# Side-chain recognition between a nanobody and OB0413

OB0413 is a putative metal-dependent hydrolase from Oceanobacillus iheyensis. Variants of a nanobody (VHH) were compared against it, each made from the best design so far. All structures and effects were computed by comparing predicted interfaces, and none was measured.

Target sequence: MDVRFPIGKLQVPEKVTIEDIHEWLKQIETYTNRLGETVNSLNDEELSKTYREGSWDIRQLVHHIADSQLNMYQRLKLALTDESPTVPAFDQEKWAIQPDTNLPVETSIKMLEGINERIVSLGYRLTEEQLDQSFVHQINGEISVASKVAKLAWHEEHHLAHIKIALSNNSGS

Starting nanobody: QLQLQESGPGLVKPSETLSLTCTVSGGSISSGGHFWSWIRQPPGKGLEWIGHIYYRGSTFYNPSLENRVTISVDTSKNQFSLKLSSVTAADTAVYYCAREGYSMPRGFSFDYRGQGTLVTVSS

Structure prediction before any mutation:
């Protein structure tokens, strides 16, 4: 297993169906509770564990998940309300070291509760035509609504897998 | 240990409403992270998914049934319910309640299921 990609890289079908969207929305809808169940009882020592040398620790991962969901949710709505708007890249390394990332993980769990509920409500109402609407990322180019919903689900699971690897990593064996 | 038990009438007249309740014990619906589902198996046929509910009340139904199905949850009683309106003989089946959980790489699957209850639609 490659610990950098414990669930593999994101795979988006050439043709995304409404059924694909609904499966990803089921992941998003249950996610915040599943993340909270994993991290809400961790002490500071446990929150400082990493999934590999030099990686973010669990506290940083939880806050990063919330930051990423917020950014991607905004991009999703921009794609639905404007004609292929350009969105800035965000520097996740610089975001992960801001002082607010020292807050308790509960702050980001609360953010995710609201954000993921909004994503799920919006997502279940998407039409096939809306799946092809897009935004333009400054670095990655044109990204469709369909692809963004896939990314929203995958990114959360990707980092939950990192958190679980970090928790299984005691001081060696 | 988590257990699910179906209850409700075993006989329903055509055109009436089929109503079932699932009582969950050994775990809590309101803890989140799982869907609570109704499934049925008509005689001699495979399982058919009816729909599910999340503990906060959101529902998703099988499109072939959605105009006749209502699933509801009462977290204070740790129960969820099925109503299927305007039944016909085709709705005769064993009805199961189940919990849907997520795990990689499998995705969503039913990790706990009730024993099932036969509902017969008969004139």

The site was mainly helical and polar. It centred on the target stretch from H22 to E37, with E117, Y124, E157 and the loop residues P6 and I7 nearby. Below, every swapped residue belongs to the nanobody, and its contact partners belong to the target.

## 1. M104L

M104, in CDR3, rested against target I7. Swapping it for leucine gave a slight predicted loss of affinity, so methionine stayed. Leucine only grazed I7, perhaps because its shorter, branched side chain lacked the reach.

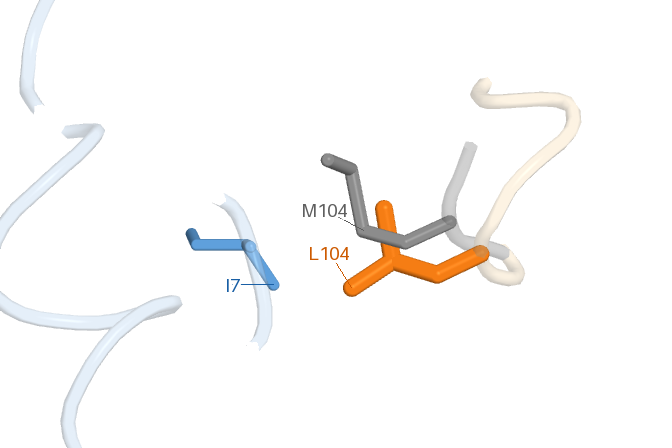
M104L beside target I7, with the old side chain in gray, the new one in orange and target residues in blue. Each close-up shows one of several predicted models, with close polar atoms joined by dashes; a bond that most other predictions lack is treated as absent in the text.

## 2. S58K

S58, in CDR2, hydrogen-bonded to target E29. Lysine in its place was expected to reduce affinity greatly and was not kept. The model found no reliable binding arrangement. Although lysine complements glutamate in charge, it may have been too long for a space that suited a small hydroxyl group.

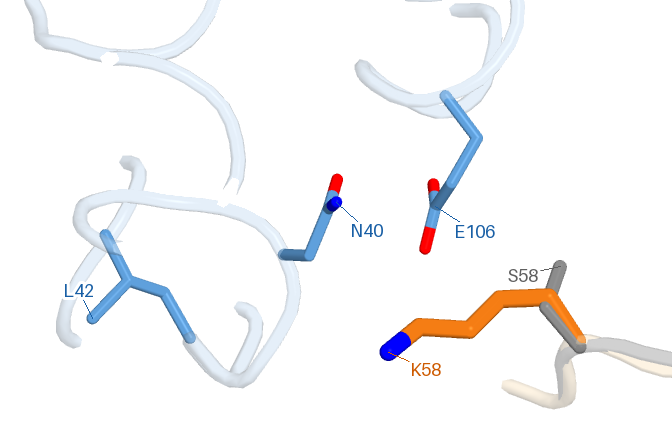
S58K, with the old binder laid onto the new pose and target N40, L42 and E106 drawn.

## 3. M104F

This round replaced M104, the partner of target I7, with phenylalanine. The result was a predicted gain, and the variant became the best design so far. F104 also lay against I7. Its broad, rigid ring probably covered that nonpolar side chain better than either methionine or leucine.

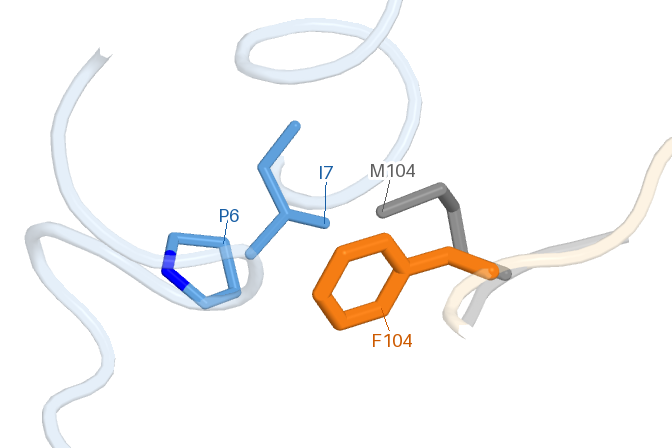
M104F with target P6 and I7.

## 4. F108T

F108, in CDR3, lay against target K26 and Q27. Threonine there brought a large predicted loss and was set aside.

T108 hydrogen-bonded to E23 and K26, and the nanobody shifted. Its CDR1 gained hydrogen bonds to target T30, N33 and E37, but its Y54 lost hold of E29 and its R56 lost a salt bridge to E117. The new polar contacts apparently could not compensate for the missing ring and the disturbed CDR2.

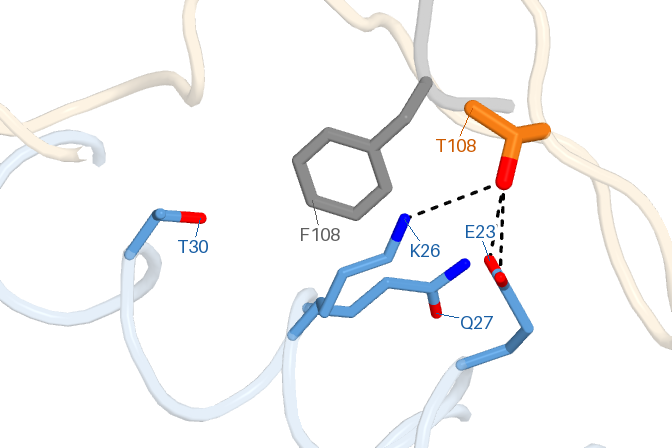
F108T with target E23, K26, Q27 and T30.

## 5. Y54V

Y54, in CDR2, sat against target E29 and T30 and hydrogen-bonded to N33 and the E29 backbone. The swap to valine was expected to reduce affinity sharply, and tyrosine was retained. No dependable complex emerged. Valine has neither a ring nor a hydroxyl, so it probably gave up packing and hydrogen bonding together.

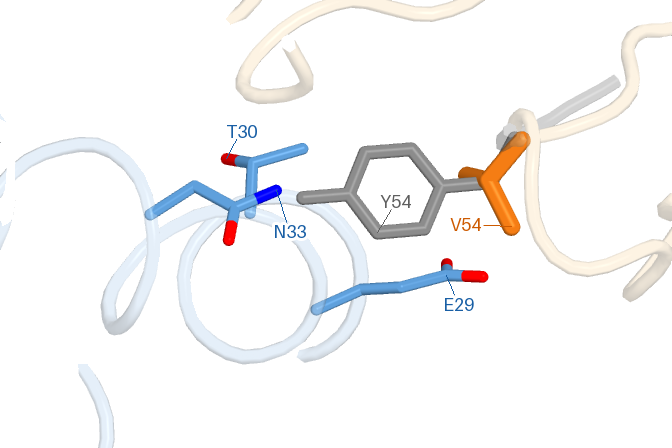
Y54V with target E29, T30 and N33.

## 6. F108L

Leucine was tried in place of F108, which covered target K26 and Q27. A large predicted loss followed, and F108 stayed. The nanobody could not be placed with confidence. Since leucine is also nonpolar, the result suggested that the ring's size or flat shape mattered beyond hydrophobicity alone.

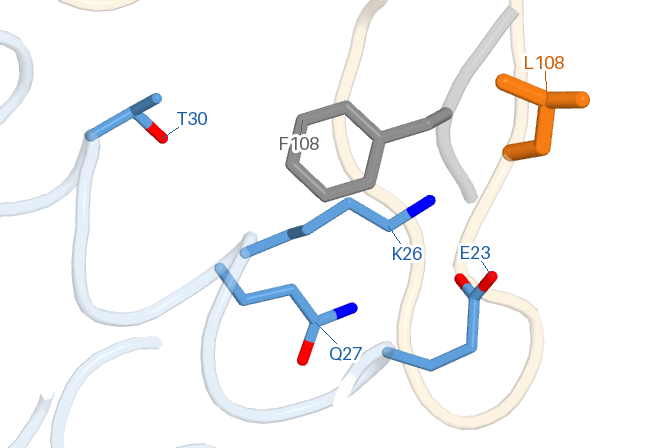
F108L with target E23, K26, Q27 and T30.

## 7. G33S+F60L

G33, in CDR1, only brushed target T30, N33 and R34, while F60, in CDR2, leaned on H22. Together, serine and leucine were expected to enhance affinity, and both were carried forward.

S33 settled against R34 and hydrogen-bonded to its backbone and to E37. L60 kept the H22 contact and also reached K26 and Y124, although nanobody Y54 lost its packing against T30. The added hydroxyl, the leucine's fit or both could have been responsible, as neither swap was tested alone.

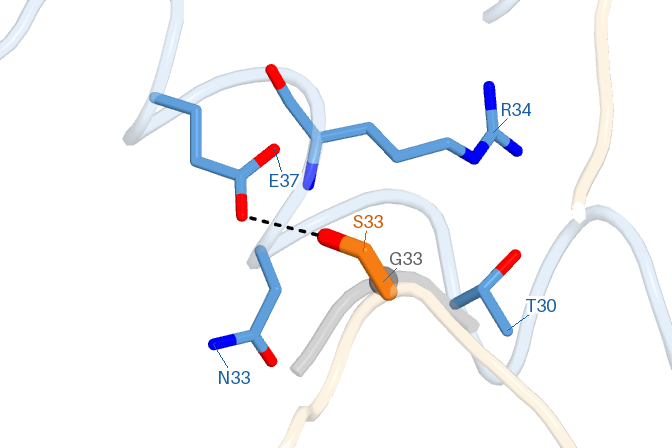
G33S with target T30, N33, R34 and E37.

## 8. Y102R

Y102, in CDR3, hydrogen-bonded to target Q27 and nestled among Q27, R34 and E157. With arginine there, the predicted loss was large, so tyrosine remained. The model gave no trustworthy pose. Removing the ring and bringing a positive charge near target R34 may both have been costly.

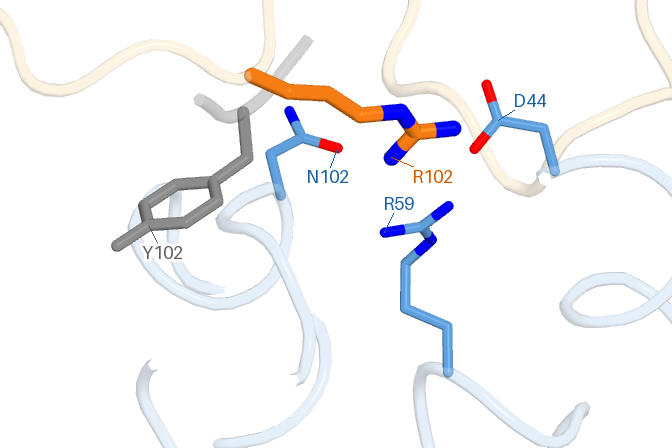
Y102R, with the old binder laid onto the new pose and target D44, R59 and N102 drawn.

## 9. R56K+F108T

R56, in CDR2, formed a salt bridge with target E117, and F108 rested on K26 and Q27. Changing them to lysine and threonine was expected to reduce affinity greatly, and neither swap was kept.

K56 preserved the salt bridge, and T108 hydrogen-bonded to K26. Nanobody Y102 moved its hydrogen bond from Q27 to E157, while F104 and the S103 backbone engaged Q27. Nanobody S33 lost its bond to the R34 backbone, and L60 parted from Y124. Given round 4, F108T was the likelier cause, leaving the effect of R56K unresolved.

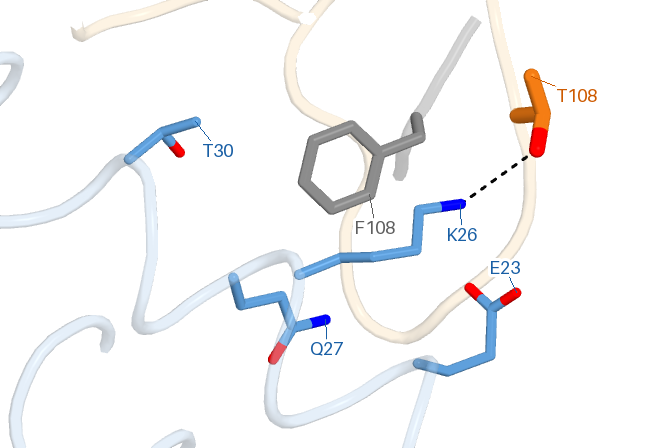
F108T with target E23, K26, Q27 and T30.

## 10. H34Y+F35Y

In CDR1, H34 made only glancing contact with target T30, while F35 lay across K26, E29 and T30. Tyrosine at both positions produced a predicted gain, giving a new best design so far.

Y34 remained at the margin of T30. Y35 kept the ring's packing and added hydrogen bonds to E29 and the K26 backbone. That offered a plausible explanation, though the paired swaps could not be credited separately.

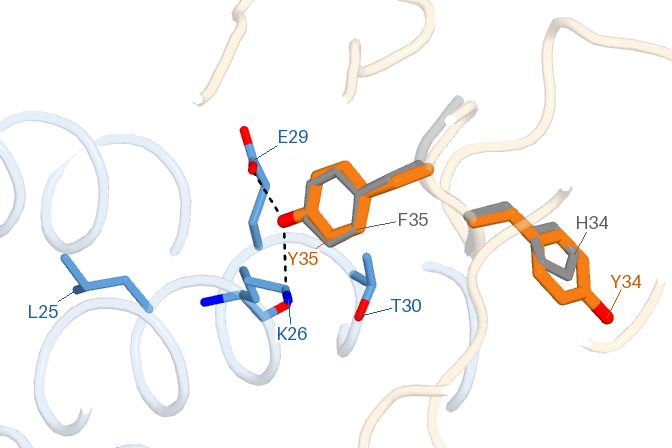
H34Y+F35Y with target L25, K26, E29 and T30.

## 11. G32M

G32, in CDR1, skimmed target E29, T30 and N33. Methionine there was expected to reduce affinity substantially, and glycine was kept. The modelled placement became uncertain. A long side chain may have crowded the helix, or the loop may have needed glycine's backbone flexibility.

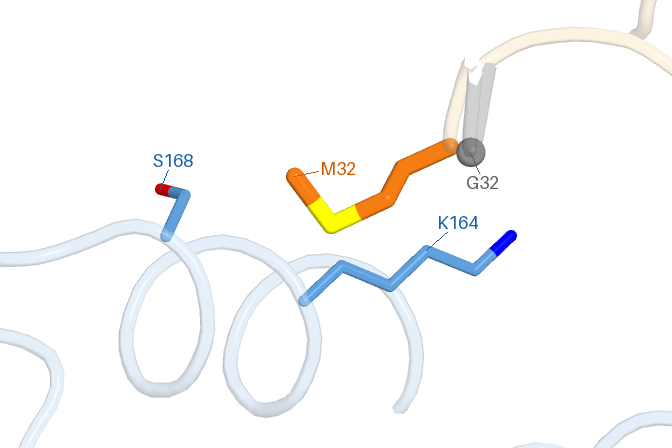
G32M, with the old binder laid onto the new pose and target K164 and S168 drawn.

## 12. Y34H+F108V

Y34, lightly touching target T30, reverted to histidine, while F108, against K26 and Q27, became valine. The pair gave a large predicted loss and was dropped. No reliable contacts could be read. Earlier swaps at position 108 pointed to the missing ring, although Y34H may have contributed.

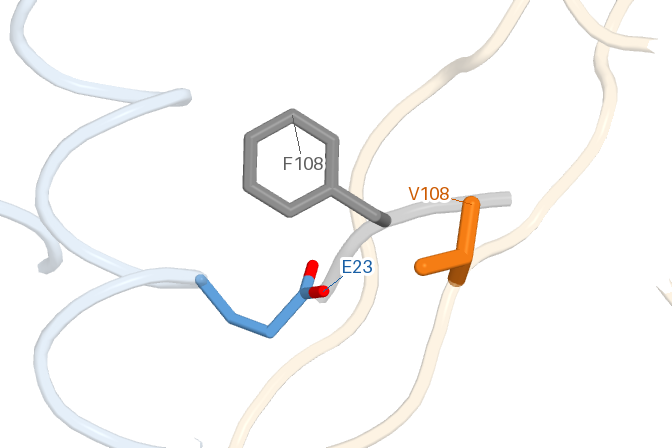
F108V, with the old binder laid onto the new pose and target E23 drawn.

## 13. Y34H+F108N

The same reversion beside target T30 was combined with asparagine in place of F108, the partner of K26 and Q27. Again the predicted loss was large, and the best design so far stood. The model did not settle on a convincing complex. A small amide probably could not replace the ring's broad surface, though its effect was not isolated.

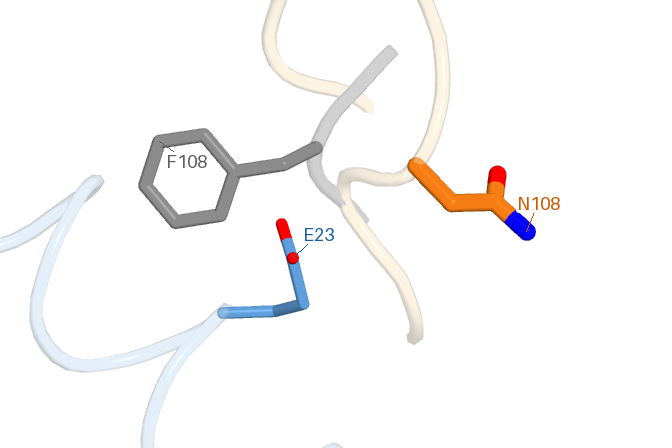
F108N, with the old binder laid onto the new pose and target E23 drawn.

## 14. Y54H+F104E

Y54 lay against target E29 and hydrogen-bonded to its backbone, while F104 covered I7. Histidine and glutamate, respectively, were expected to reduce affinity steeply and were not adopted. The pose was unreliable. Histidine may have fallen short of the E29 backbone, and a charged glutamate would suit nonpolar I7 poorly, but their shares of the loss were unknown.

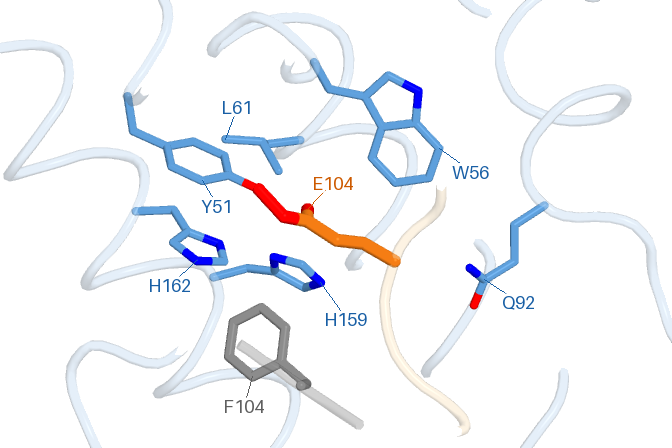
F104E, with the old binder laid onto the new pose and target Y51, W56, L61, Q92, H159 and H162 drawn.

## 15. L60I

In the best design so far, L60 packed only against target H22. Its isomer isoleucine gave a predicted loss, so leucine stayed. I60 met Y124 instead of H22, and nanobody S58 lost its hydrogen bond to E29. Branching closer to the backbone may have redirected the side chain and unsettled its CDR2 neighbour.

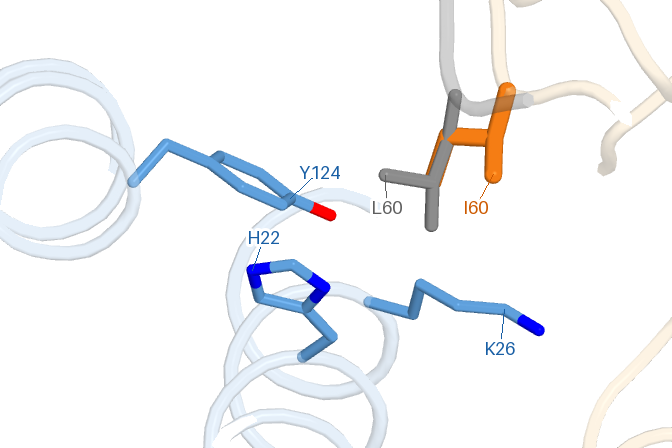
L60I with target H22, K26 and Y124.

## The overall best design

The top-ranked variant was that of round 10, carrying G33S+H34Y+F35Y+F60L+M104F. It showed a large predicted gain over the start, and its interface was modelled with confidence.

Final nanobody: QLQLQESGPGLVKPSETLSLTCTVSGGSISSGSYYWSWIRQPPGKGLEWIGHIYYRGSTLYNPSLENRVTISVDTSKNQFSLKLSSVTAADTAVYYCAREGYSFPRGFSFDYRGQGTLVTVSS

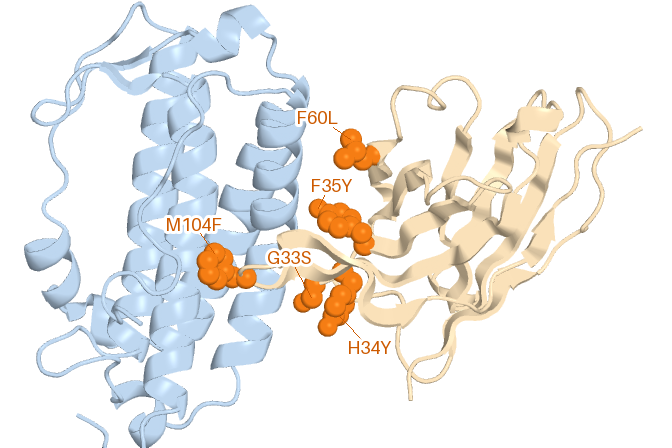
The whole final complex, with the target in pale blue, the nanobody in pale orange and side chains that differ from the start as orange spheres.

## What the target wants from a binder

The predictions favored aromatic rings laid over the polar helix, probably because long side chains such as lysine and glutamate offer carbon surfaces as well as charged tips. Nanobody F108 covered target K26 and Q27, and every variant replacing it fared far worse. Tyrosines combined packing with hydrogen bonds: Y35 at K26 and E29, Y54 at E29, and Y102 at Q27.

Around this core, the preferred design had phenylalanine at 104 against target I7, leucine rather than isoleucine at 60 against H22, and small hydroxyl side chains at 33 and 58 for E37 and E29. Nanobody R56 and E100 formed salt bridges with E117 and K26, and H52 rested on K26, but none of these was varied alone.

The predictions argued against smaller side chains at 54 or 108, long ones at 32 or 58, and arginine at 102. They also cautioned against trading a well-seated ring for extra hydrogen bonds.